# Side-chain changes in an antibody Fv directed at the EphA2 SAM domain

The target is the SAM domain of human ephrin type-A receptor 2 (EphA2): VPFRTVSEWLESIKMQQYTEHFMAAGYTAIEKVVQMTNDDIKRIGVRLPGHQKRIAYSLLGLKDQ

The starting binder is an antibody Fv: VH: QVELVQSGAEVKKPGESLKISCKGSGYNFSRHALGWVRQAPGKGLEWMGEILPEIGFTEYSPSFQGQVTISADKSISTAYLQWSSLKASDTAMYYCARMHKPVLAMDYWGQGTLVTVSS VL: DIALTQPASVSGSPGQSITISCTGTSSVILSYGYLSWYQQHPGKAPKLMIYEVSKRPSGVSNRFSGSKSGNTASLTISGLQAEDEADYYCSSLTEDRWPHVFGGGTKLTVL

Predicted structure:
């Protein structure tokens, strides 16, 4: 079953610490999240390169969903 | 049926440039990161960096930042590793490897490209 | 600052079980479960044997198993066979830096 919420998706990749970063920046639905670039990930406050990579690569899976 | 095919062995002199390639087939090339791994003669594996072609994301190990360029041409499903000026210490086997999306493990590997740099 | 330490060599006889260890300098990397194991025969490309600490890709024998305890991951090979003689590398992602680091490798000899 595809992820229904941003929170559910972030929990699946163990990045739930960033849920509020996404929400505060307006990335409140999967449809918006799949449009993010790597610069968008950095802009919302994901500072650690390993976390940026995990989120960025997972976005490709969401696009295929 | 996933296959990564690398360009052939190279014998070079210090100071020369080089660009080696890795062509992927049997999968959606642009949707998977592709990494480069160095193995000097008799030594272990060293991750050099990677590219995710769909979004142009490139990342380098600190040891290789500024030493090589990783690039890709999505239209021909090919990634590249490039030196502007080779050193004798660049003598090594170079592998490309596909990243498994959910776990970022290297699930398919190319056959390797041996690069020999000697005077 | 993140390193994965493996013994340089291990050995065993056909039919035995052996374990290869991989110890991280940071427990944070191993706690995320990104650790993988690769087998490399001489002159060949590495092959993924274990991912996410303990999962086997399709086509990898169930004689290979992985586990983790604290900062140390282990690859266990049961029913040791001559073709298991190879170099074995662990690898993990880093959280705050670059995506991968490899352990130094372990040469397994089957006697």
């Amino acid at each position: 079953v595809p992820f229904r919420t941003v929170s559910e998706w972030l929990e699946s990749i163990k990045m739930q610490q960033y849920t509020e970063h996404f929400m505060a920046a307006g990335y409140t639905a999967i449809e918006k999240v799949v449009q993010m670039t790597n610069d968008d990930i950095k802009r919302i406050g994901v500072r650690l390169p390993g976390h940026q990579k995990r989120i960025a690569y997972s976005l490709l899976g969401l696009k295929d969903q | 049926q996933v296959e990564l095919v690398q360009s052939g062995a190279e014998v070079k002199k210090p100071g020369e440039s080089l660009k080696i390639s890795c062509k992927g087939s049997g999968y959606n090339f642009s949707r998977h990161a592709l990494g480069w791994v160095r193995q000097a003669p008799g030594k272990g594996l060293e991750w050099m960096g990677e590219i995710l072609p769909e979004i142009g994301f490139t990342e380098y190990s600190p040891s290789f930042q500024g030493q090589v360029t990783i690039s890709a041409d999505k239209s021909i499903s090919t990634a590249y590793l490039q030196w502007s000026s080779l050193k004798a210490s660049d003598t090594a086997m170079y592998y490309c490897a596909r990243m498994h999306k959910p776990v970022l493990a290297m699930d398919y590997w190319g056959q390797g490209t041996l690069v020999t740099v000697s005077s | 600052d993140i390193a994965l330490t493996q013994p340089a060599s291990v050995s065993g006889s056909p039919g035995q079980s052996i374990t290869i260890s991989c110890t991280g300098t940071s427990s944070v990397i191993l706690s995320y479960g990104y650790l993988s194991w690769y087998q490399q025969h001489p002159g060949k490309a590495p092959k993924l044997m274990i991912y996410e600490v303990s999962k086997r890709p399709s086509g990898v024998s169930n004689r290979f198993s992985g586990s983790k305890s604290g900062n140390t991951a282990s690859l266990t090979i049961s029913g040791l066979q001559a073709e298991d003689e190879a170099d074995y590398y662990c690898s993990s992602l880093t959280e705050d830096r670059w995506p991968h680091v490899f352990g130094g490798g372990t040469k397994l000899t089957v006697l």

The site is largely helical. Target Pro49, Ala56, Tyr57, Leu59 and Leu60 offer nonpolar surface, alongside polar Thr37 and Asn38, basic Lys53, Arg54 and Lys63, and acidic Asp64. Residues are numbered sequentially along each chain, not by an antibody scheme.

All structures, and all judgments of whether a change strengthens, weakens or preserves binding, are computed rather than measured. Each variant is compared with its parent, the best design up to that point.

## Heavy-chain proline 102 to leucine

Leucine at this CDR-H3 position makes predicted binding no different. Neither version can be placed on the target with confidence, so there are no contacts to interpret. The starting design remains the parent.

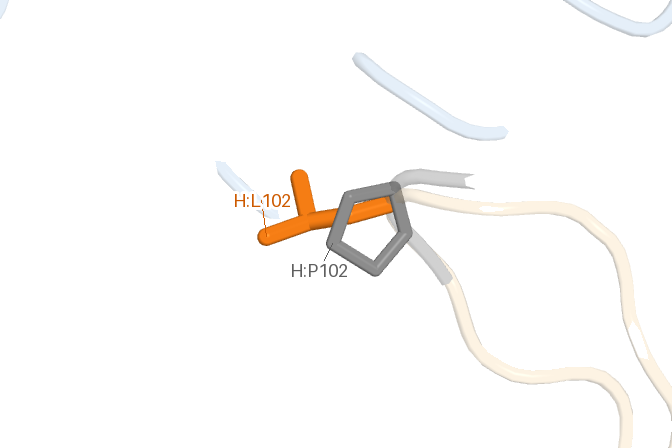
Heavy-chain proline 102 to leucine, with the old side chain gray and the new one orange; target residues, blue in close-ups, are too distant to appear. The close-ups each come from a single predicted structure, whose polar contacts are dashed; a bond that most other predictions lack is treated as absent in the text.

## Light-chain proline 99 to threonine

The threonine variant is predicted to bind better, and the complex now has a credible pose. Yet Thr99, in CDR-L3, makes no consistent contact with the target. The benefit may be indirect, with the loss of proline's backbone constraint letting neighboring residues settle against the site. This change is carried forward.

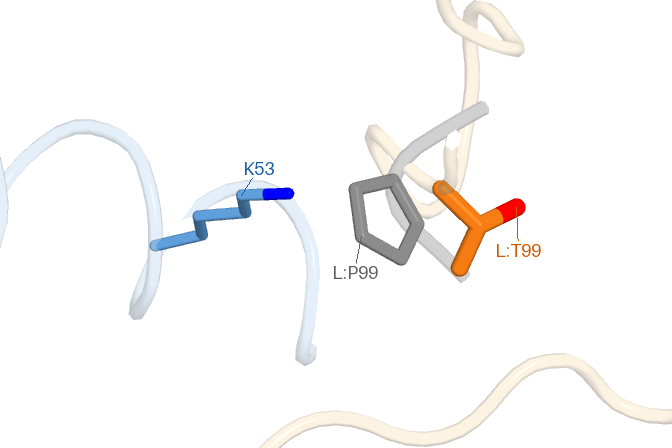
Light-chain proline 99 to threonine, with target Lys53.

## Heavy-chain glutamate 50 to leucine and leucine 104 to isoleucine; light-chain tryptophan 98 to glutamine

Together, these changes sharply decrease predicted affinity, and no reliable pose remains. In the parent, heavy-chain Glu50 in CDR-H2 forms a salt bridge with target Lys53 and a hydrogen bond to Tyr57. Heavy-chain Leu104 in CDR-H3 rests against that same tyrosine. Light-chain Trp98 lies against target Lys53 and Arg54, with a backbone hydrogen bond to the lysine.

Leucine cannot replace either polar interaction of Glu50, which is one plausible cause, although the three effects cannot be separated. The parent stays.

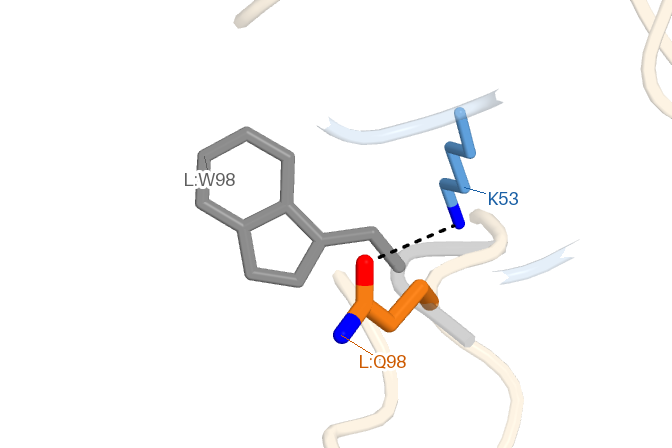
Light-chain tryptophan 98 to glutamine near target Lys53, with the parent overlaid on the variant's pose.

## Heavy-chain arginine 31 to tryptophan

For tryptophan at this CDR-H1 position, binding is expected to hold. Arg31 lies against target Lys63 and pairs with Asp64. The indole gives up that salt bridge but covers target Leu60, Lys63 and Asp64. Elsewhere, heavy-chain Lys101 loses its bridge to target Asp64, while light-chain Glu95 gains one to target Arg54. Gains and losses appear to cancel, and the change is not kept.

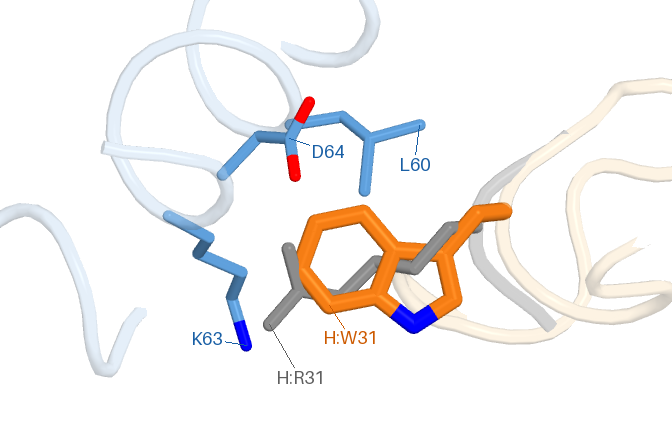
Heavy-chain arginine 31 to tryptophan, with target Leu60, Lys63 and Asp64.

## Heavy-chain isoleucine 55 to phenylalanine

Carrying phenylalanine here, the Fv is predicted to bind more weakly than its parent. Ile55 in CDR-H2 nestles among target Thr37, Asn38, Ala56 and Leu59, and shares a backbone-to-backbone hydrogen bond with Asn38. The variant's placement is uncertain, but a broad, rigid ring may fit this spot less well than a compact, branched chain. Isoleucine stays.

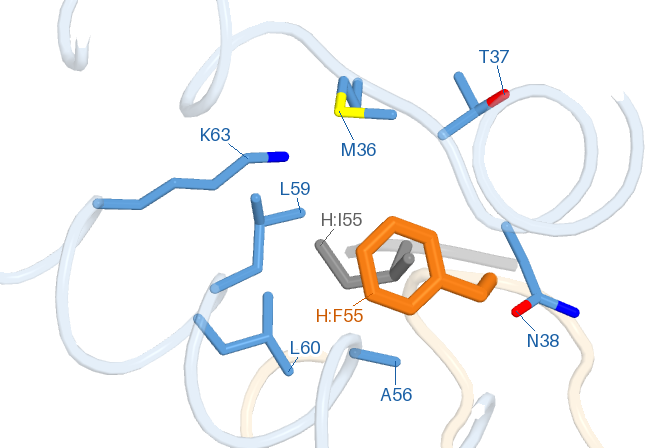
Heavy-chain isoleucine 55 to phenylalanine, with target residues including Thr37, Asn38, Ala56 and Leu59.

## Heavy-chain arginine 31 to asparagine

If asparagine is introduced, the prediction is essentially unchanged binding. The shorter, neutral side chain only grazes target Leu60, Lys63 and Asp64, and the salt bridge to Asp64 disappears. Heavy-chain Glu50 and Leu52 gain some packing while Glu54 and Ile55 lose some. Two quite different replacements now suggest that the Arg31 bridge is dispensable. The parent is retained.

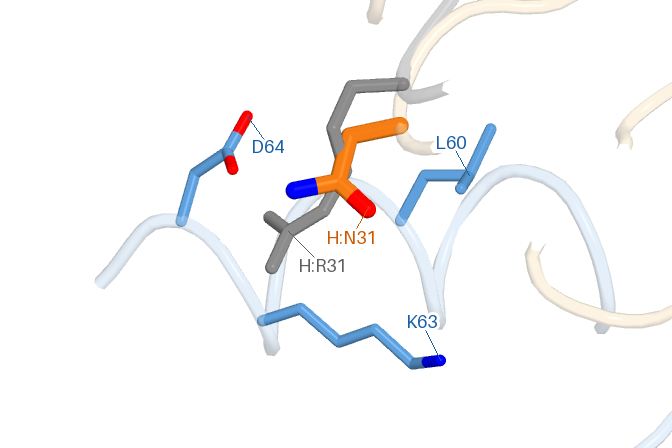
Heavy-chain arginine 31 to asparagine, with target Leu60, Lys63 and Asp64.

## Heavy-chain arginine 31 to aspartate and glutamate 59 to tryptophan; light-chain aspartate 96 to glutamine

This combination makes predicted binding weaker and leaves the pose unresolved. In the parent, heavy-chain Glu59 in CDR-H2 only brushes target Pro49 and Lys53, as light-chain Asp96 does target Gly50. Aspartate at heavy-chain 31 could repel target Asp64, and tryptophan at 59 replaces a negative charge near target Lys53 with bulk. Neither explanation is tested alone, and none of the changes is kept.

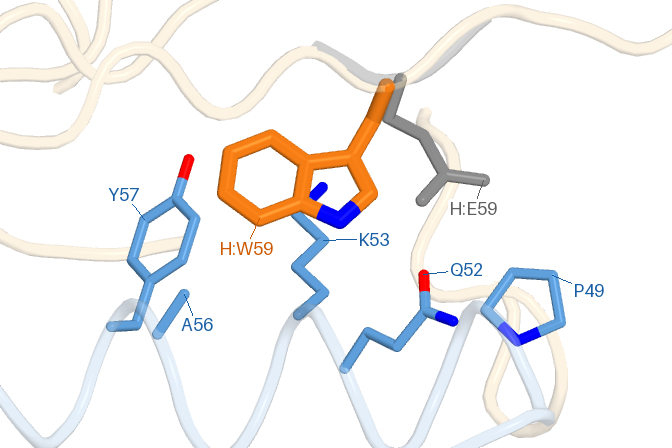
Heavy-chain glutamate 59 to tryptophan, with target Pro49, Gln52, Lys53, Ala56 and Tyr57.

## Heavy-chain arginine 31 to tryptophan, alanine 33 to valine and glutamate 54 to glutamine

This variant binds worse in the model. Trp31 covers target Leu59, Leu60 and Lys63, and Val33 in CDR-H1 meets target Tyr57 as alanine does. In CDR-H2, however, Gln54 loses the glutamate's salt bridge to target Lys63 and its packing against Leu60 and Lys63. Since Trp31 alone is neutral, suspicion falls on the lost charge pair or the added bulk at heavy-chain 33. The parent stays.

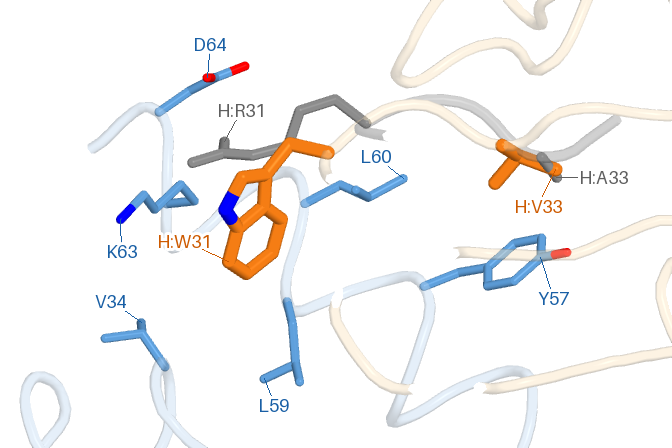
Heavy-chain arginine 31 to tryptophan and alanine 33 to valine, with target residues including Tyr57, Leu59, Leu60 and Lys63.

## Heavy-chain glutamate 50 to glutamine, phenylalanine 57 to aspartate and lysine 101 to histidine

These changes decrease computed affinity, and the Fv has no dependable placement. The parent's Phe57, in CDR-H2, spreads over target Asn38, Gln52, Lys53, Ala56 and Tyr57, a surface that a small, charged aspartate is unlikely to cover. The other changes remove or diminish the charges that pair with target Lys53 and Asp64. Any of these could contribute, and the set is dropped.

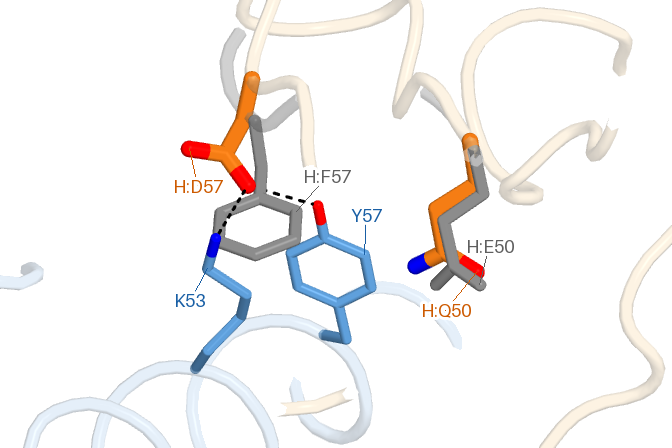
Heavy-chain phenylalanine 57 to aspartate and glutamate 50 to glutamine near target Lys53 and Tyr57, with the parent overlaid on the variant's pose.

## Heavy-chain arginine 31 to tyrosine and alanine 33 to glycine; light-chain arginine 97 to tyrosine

For this set, the model expects binding to rise. Heavy-chain Tyr31 lies against target Lys63 and Asp64 without the former salt bridge. Heavy-chain Gly33 only skims target Tyr57, which alanine contacts more fully. Nearby, heavy-chain Leu52 gains contact with target Ala56, while heavy-chain Phe57 leaves Tyr57.

In CDR-L3, Tyr97 settles against target Pro49, where arginine makes only glancing contact. Aromatic rings often pack well on proline, and removing two arginines may suit a site rich in basic residues. No single change can claim the gain, and all three pass into the new parent.

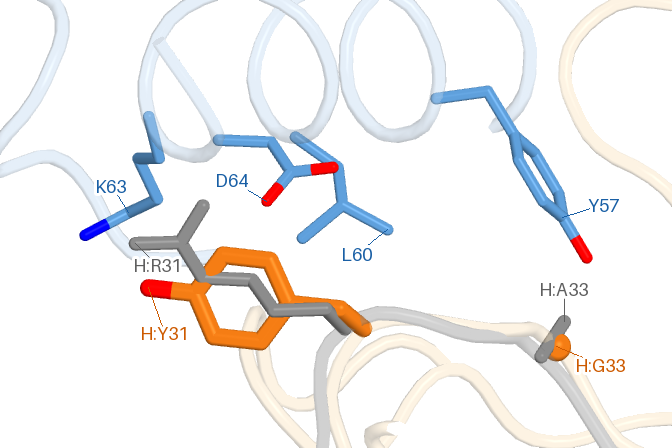
Heavy-chain arginine 31 to tyrosine and alanine 33 to glycine, with target Tyr57, Leu60, Lys63 and Asp64.

## Light-chain tryptophan 98 to phenylalanine

With phenylalanine here, the Fv is expected to bind much like its parent. The smaller ring preserves contact with target Gly50, Lys53 and Arg54, and the backbone hydrogen bond to Lys53 survives. The full indole seems unnecessary in this setting, but with no gain from the change, tryptophan stays.

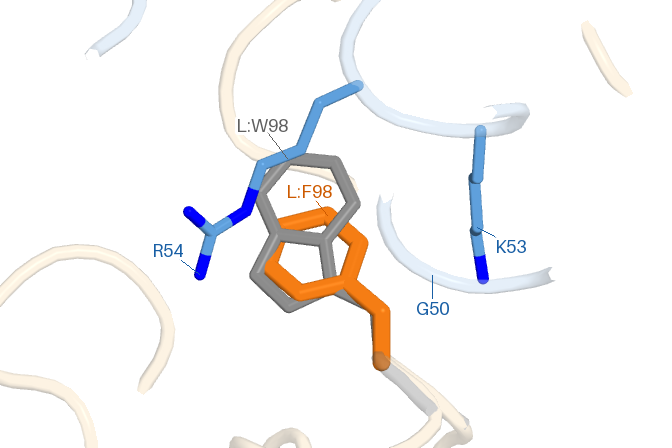
Light-chain tryptophan 98 to phenylalanine, with target Gly50, Lys53 and Arg54.

## Light-chain tryptophan 98 to valine

If valine is introduced instead, the computed verdict is little change. Val98 shifts its packing from target Gly50, Lys53 and Arg54 to Pro49, but keeps the backbone hydrogen bond to Lys53. Light-chain Tyr34 gains a hydrogen bond to target Arg54, while heavy-chain Glu59 loses a salt bridge to target Lys53. The backbone bond may matter more here than the ring. Valine is not adopted.

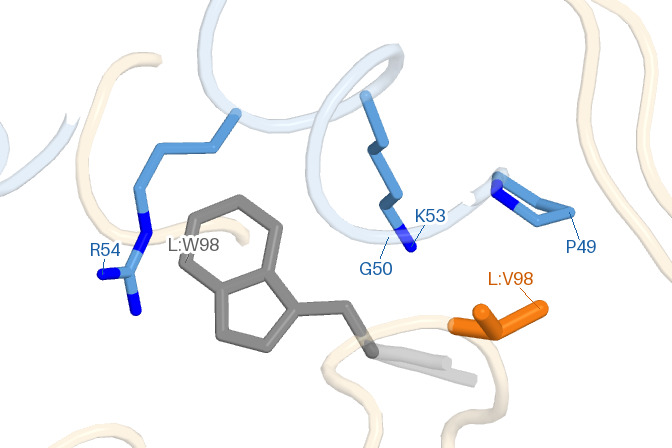
Light-chain tryptophan 98 to valine, with target Pro49, Gly50, Lys53 and Arg54.

## Heavy-chain methionine 99 to leucine and lysine 101 to tyrosine; light-chain tryptophan 98 to glutamate

These changes make modelled binding weaker. In CDR-H3, Leu99 scarcely reaches target Tyr57, which methionine rests against. Heavy-chain Tyr101 trades the salt bridge with target Asp64 for contact with Tyr57, Ser58 and Gly61.

Light-chain Glu98 might seem suited to target Lys53 and Arg54, but it sits against Pro49 and loses the backbone hydrogen bond. Light-chain Tyr97 bonds to both basic residues instead, apparently without offsetting the combined losses. The parent stays.

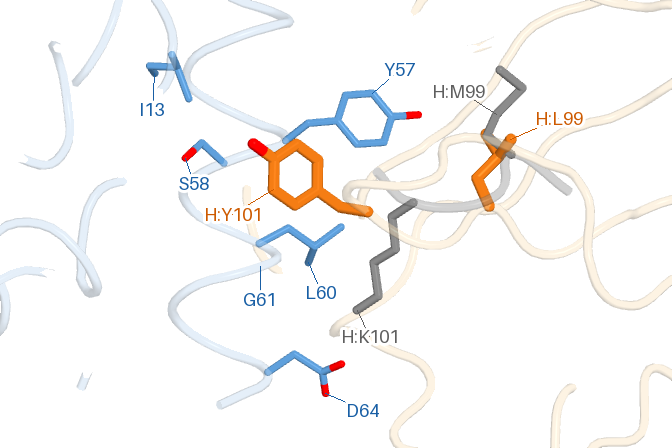
Heavy-chain lysine 101 to tyrosine and methionine 99 to leucine, with target residues including Tyr57, Ser58, Gly61 and Asp64.

## Heavy-chain glycine 33 to asparagine

The asparagine variant is predicted to bind far worse and cannot be positioned reliably. Gly33 has only marginal contact with target Tyr57, so lost packing hardly explains the drop. More likely, this position has little room for a larger, polar side chain, or asparagine disturbs the loop. Glycine is kept.

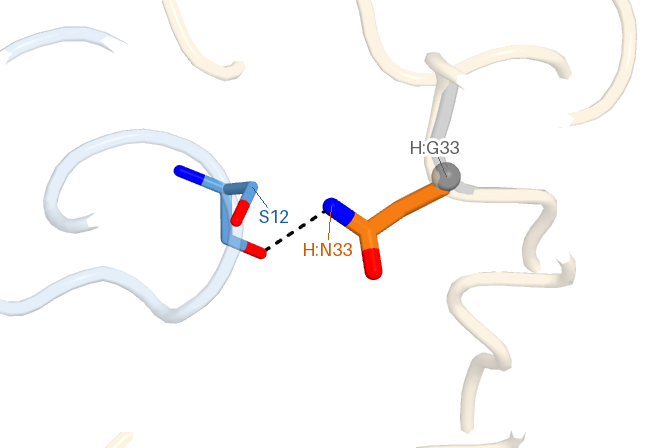
Heavy-chain glycine 33 to asparagine near target Ser12, with the parent overlaid on the variant's pose.

## Heavy-chain isoleucine 55 to phenylalanine and lysine 101 to proline; light-chain tyrosine 97 to lysine

Together, these changes lower predicted affinity. Heavy-chain Phe55 reaches target Ile41 but loses Leu59, Lys63 and the backbone hydrogen bond to Asn38. Heavy-chain Pro101 forfeits the bridge to target Asp64. Light-chain Lys97 gives up target Pro49 and brings positive charge near Lys53. Phe55 is a reasonable suspect because it is unfavorable alone in an earlier parent, though the others may contribute. None is kept.

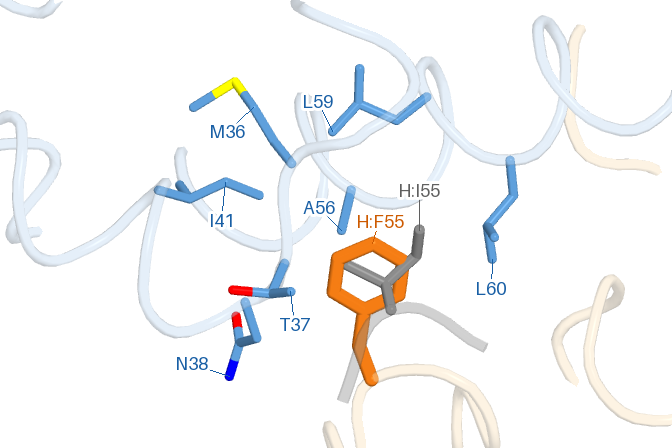
Heavy-chain isoleucine 55 to phenylalanine, with target residues including Thr37, Asn38, Ile41, Ala56 and Leu60.

## Heavy-chain leucine 52 to isoleucine, methionine 99 to isoleucine and lysine 101 to proline

For this combination, binding is expected to rise. Ile52 preserves leucine's contacts with target Ala56, Tyr57 and Leu60, and Ile99 preserves methionine's contact with target Tyr57. Pro101 loses the salt bridge to target Asp64 and only brushes Tyr57 and Leu60, while heavy-chain Glu50 gains packing against target Lys53.

These contacts do little to explain the gain. Beta-branched residues and proline restrict motion and may steady the loops, but their individual effects are unknown. All three are carried forward.

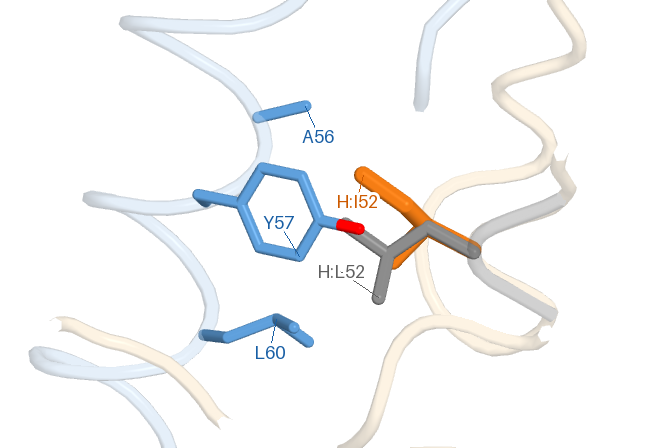
Heavy-chain leucine 52 to isoleucine, with target Ala56, Tyr57 and Leu60.

## Light-chain tryptophan 98 to phenylalanine, in the current parent

Carrying phenylalanine, this Fv is predicted to be a weaker binder than its parent. Phe98 now moves to target Pro49, losing both the packing against Lys53 and Arg54 and the backbone hydrogen bond to Lys53. New bonds from light-chain Tyr34 and Tyr97 to target Arg54 apparently do not compensate.

The same change is neutral in the earlier parent, where the backbone bond survives, so tolerance in one background need not transfer to another. Tryptophan stays.

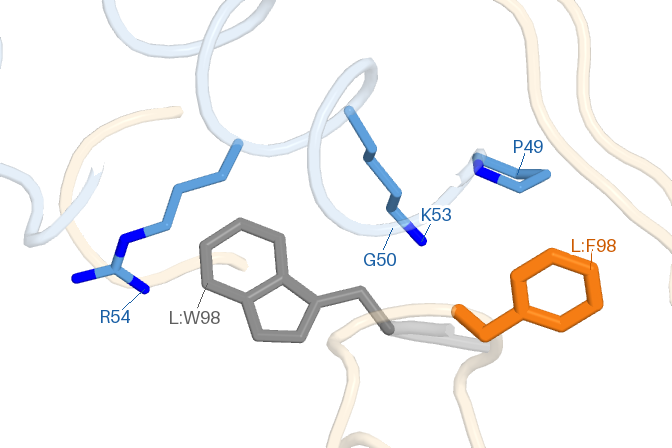
Light-chain tryptophan 98 to phenylalanine, with target Pro49, Gly50, Lys53 and Arg54.

## Heavy-chain isoleucine 55 to phenylalanine and phenylalanine 57 to methionine; light-chain tyrosine 97 to lysine

If these changes are introduced, the prediction is impaired binding. Heavy-chain Phe55 again lacks the backbone hydrogen bond to target Asn38. Heavy-chain Met57 touches target Asn38 and Ala56 but gives up Gln52 and Lys53, and light-chain Lys97 again loses target Pro49. The losses echo earlier variants, although the blame cannot be apportioned. The parent is retained.

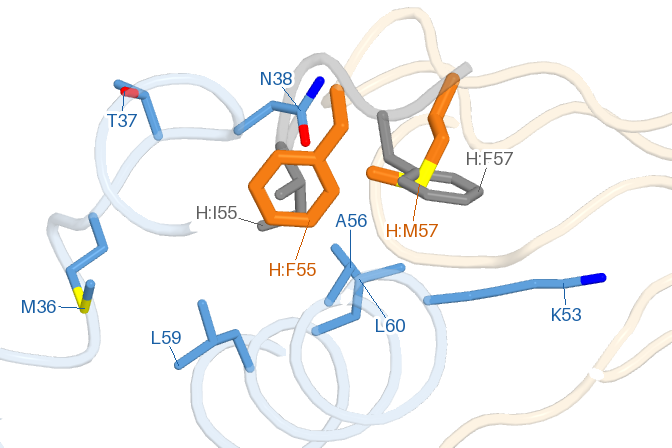
Heavy-chain isoleucine 55 to phenylalanine and phenylalanine 57 to methionine, with target residues including Asn38, Lys53, Ala56 and Leu59.

## Heavy-chain glycine 33 to lysine and isoleucine 52 to phenylalanine; light-chain tyrosine 97 to serine

This set makes predicted binding much weaker, with no trustworthy pose. Both heavy-chain positions adjoin target Tyr57 in the parent, so enlarging them may crowd it, in keeping with the result for asparagine at 33. Light-chain Ser97 also lacks the ring that meets target Pro49. The causes cannot be separated, and the changes are dropped.

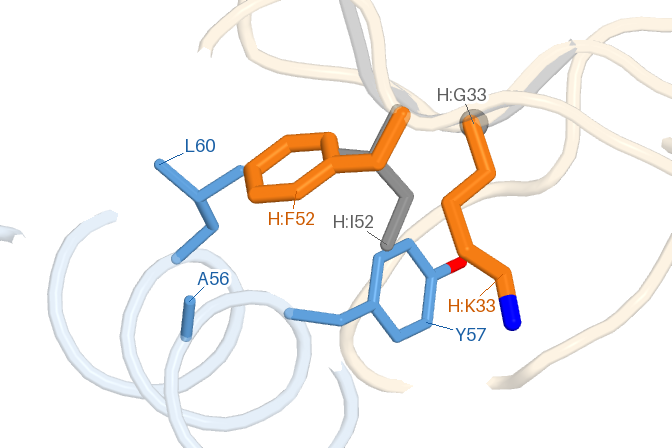
Heavy-chain isoleucine 52 to phenylalanine and glycine 33 to lysine near target Ala56, Tyr57 and Leu60, with the parent overlaid on the variant's pose.

## The resulting design and the target's preferences

The best design overall carries heavy-chain Tyr31, Gly33, Ile52, Ile99 and Pro101, with light-chain Tyr97 and Thr99. It is predicted to bind far better than the starting Fv, with moderate confidence in the modelled interface.

Its sequence is: VH: QVELVQSGAEVKKPGESLKISCKGSGYNFSYHGLGWVRQAPGKGLEWMGEIIPEIGFTEYSPSFQGQVTISADKSISTAYLQWSSLKASDTAMYYCARIHPPVLAMDYWGQGTLVTVSS VL: DIALTQPASVSGSPGQSITISCTGTSSVILSYGYLSWYQQHPGKAPKLMIYEVSKRPSGVSNRFSGSKSGNTASLTISGLQAEDEADYYCSSLTEDYWTHVFGGGTKLTVL

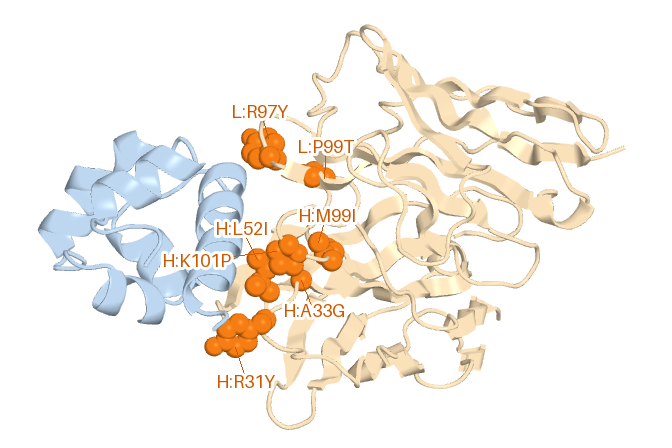
The final complex, with the target pale blue, the binder pale orange and side chains that differ from the start shown as orange spheres.

The predictions favor an interface carried largely by CDR-H2. Aliphatic side chains at heavy-chain 52, 99 and 104 gather around target Tyr57. Heavy-chain Ile55 fits against target Ala56, Leu59 and Leu60 while its backbone bonds to Asn38, and aromatic Phe57 covers target Gln52 and Lys53. Around this core, heavy-chain Glu50 and Glu59 pair with target Lys53, and Glu54 with target Lys63. Support for the glutamates and Phe57 comes only from contacts and combined changes.

In the light chain, the predictions favor threonine over proline at 99, tyrosine at 97 against target Pro49, and a residue at 98 that preserves the backbone hydrogen bond to target Lys53, most dependably tryptophan. Heavy-chain 31 accepts varied side chains, and salt bridges to target Asp64 appear optional.

The changes to avoid, on these predictions, are a bulky residue at heavy-chain 33, phenylalanine at heavy-chain 55, and combinations that strip away the acidic partners of the target's lysines.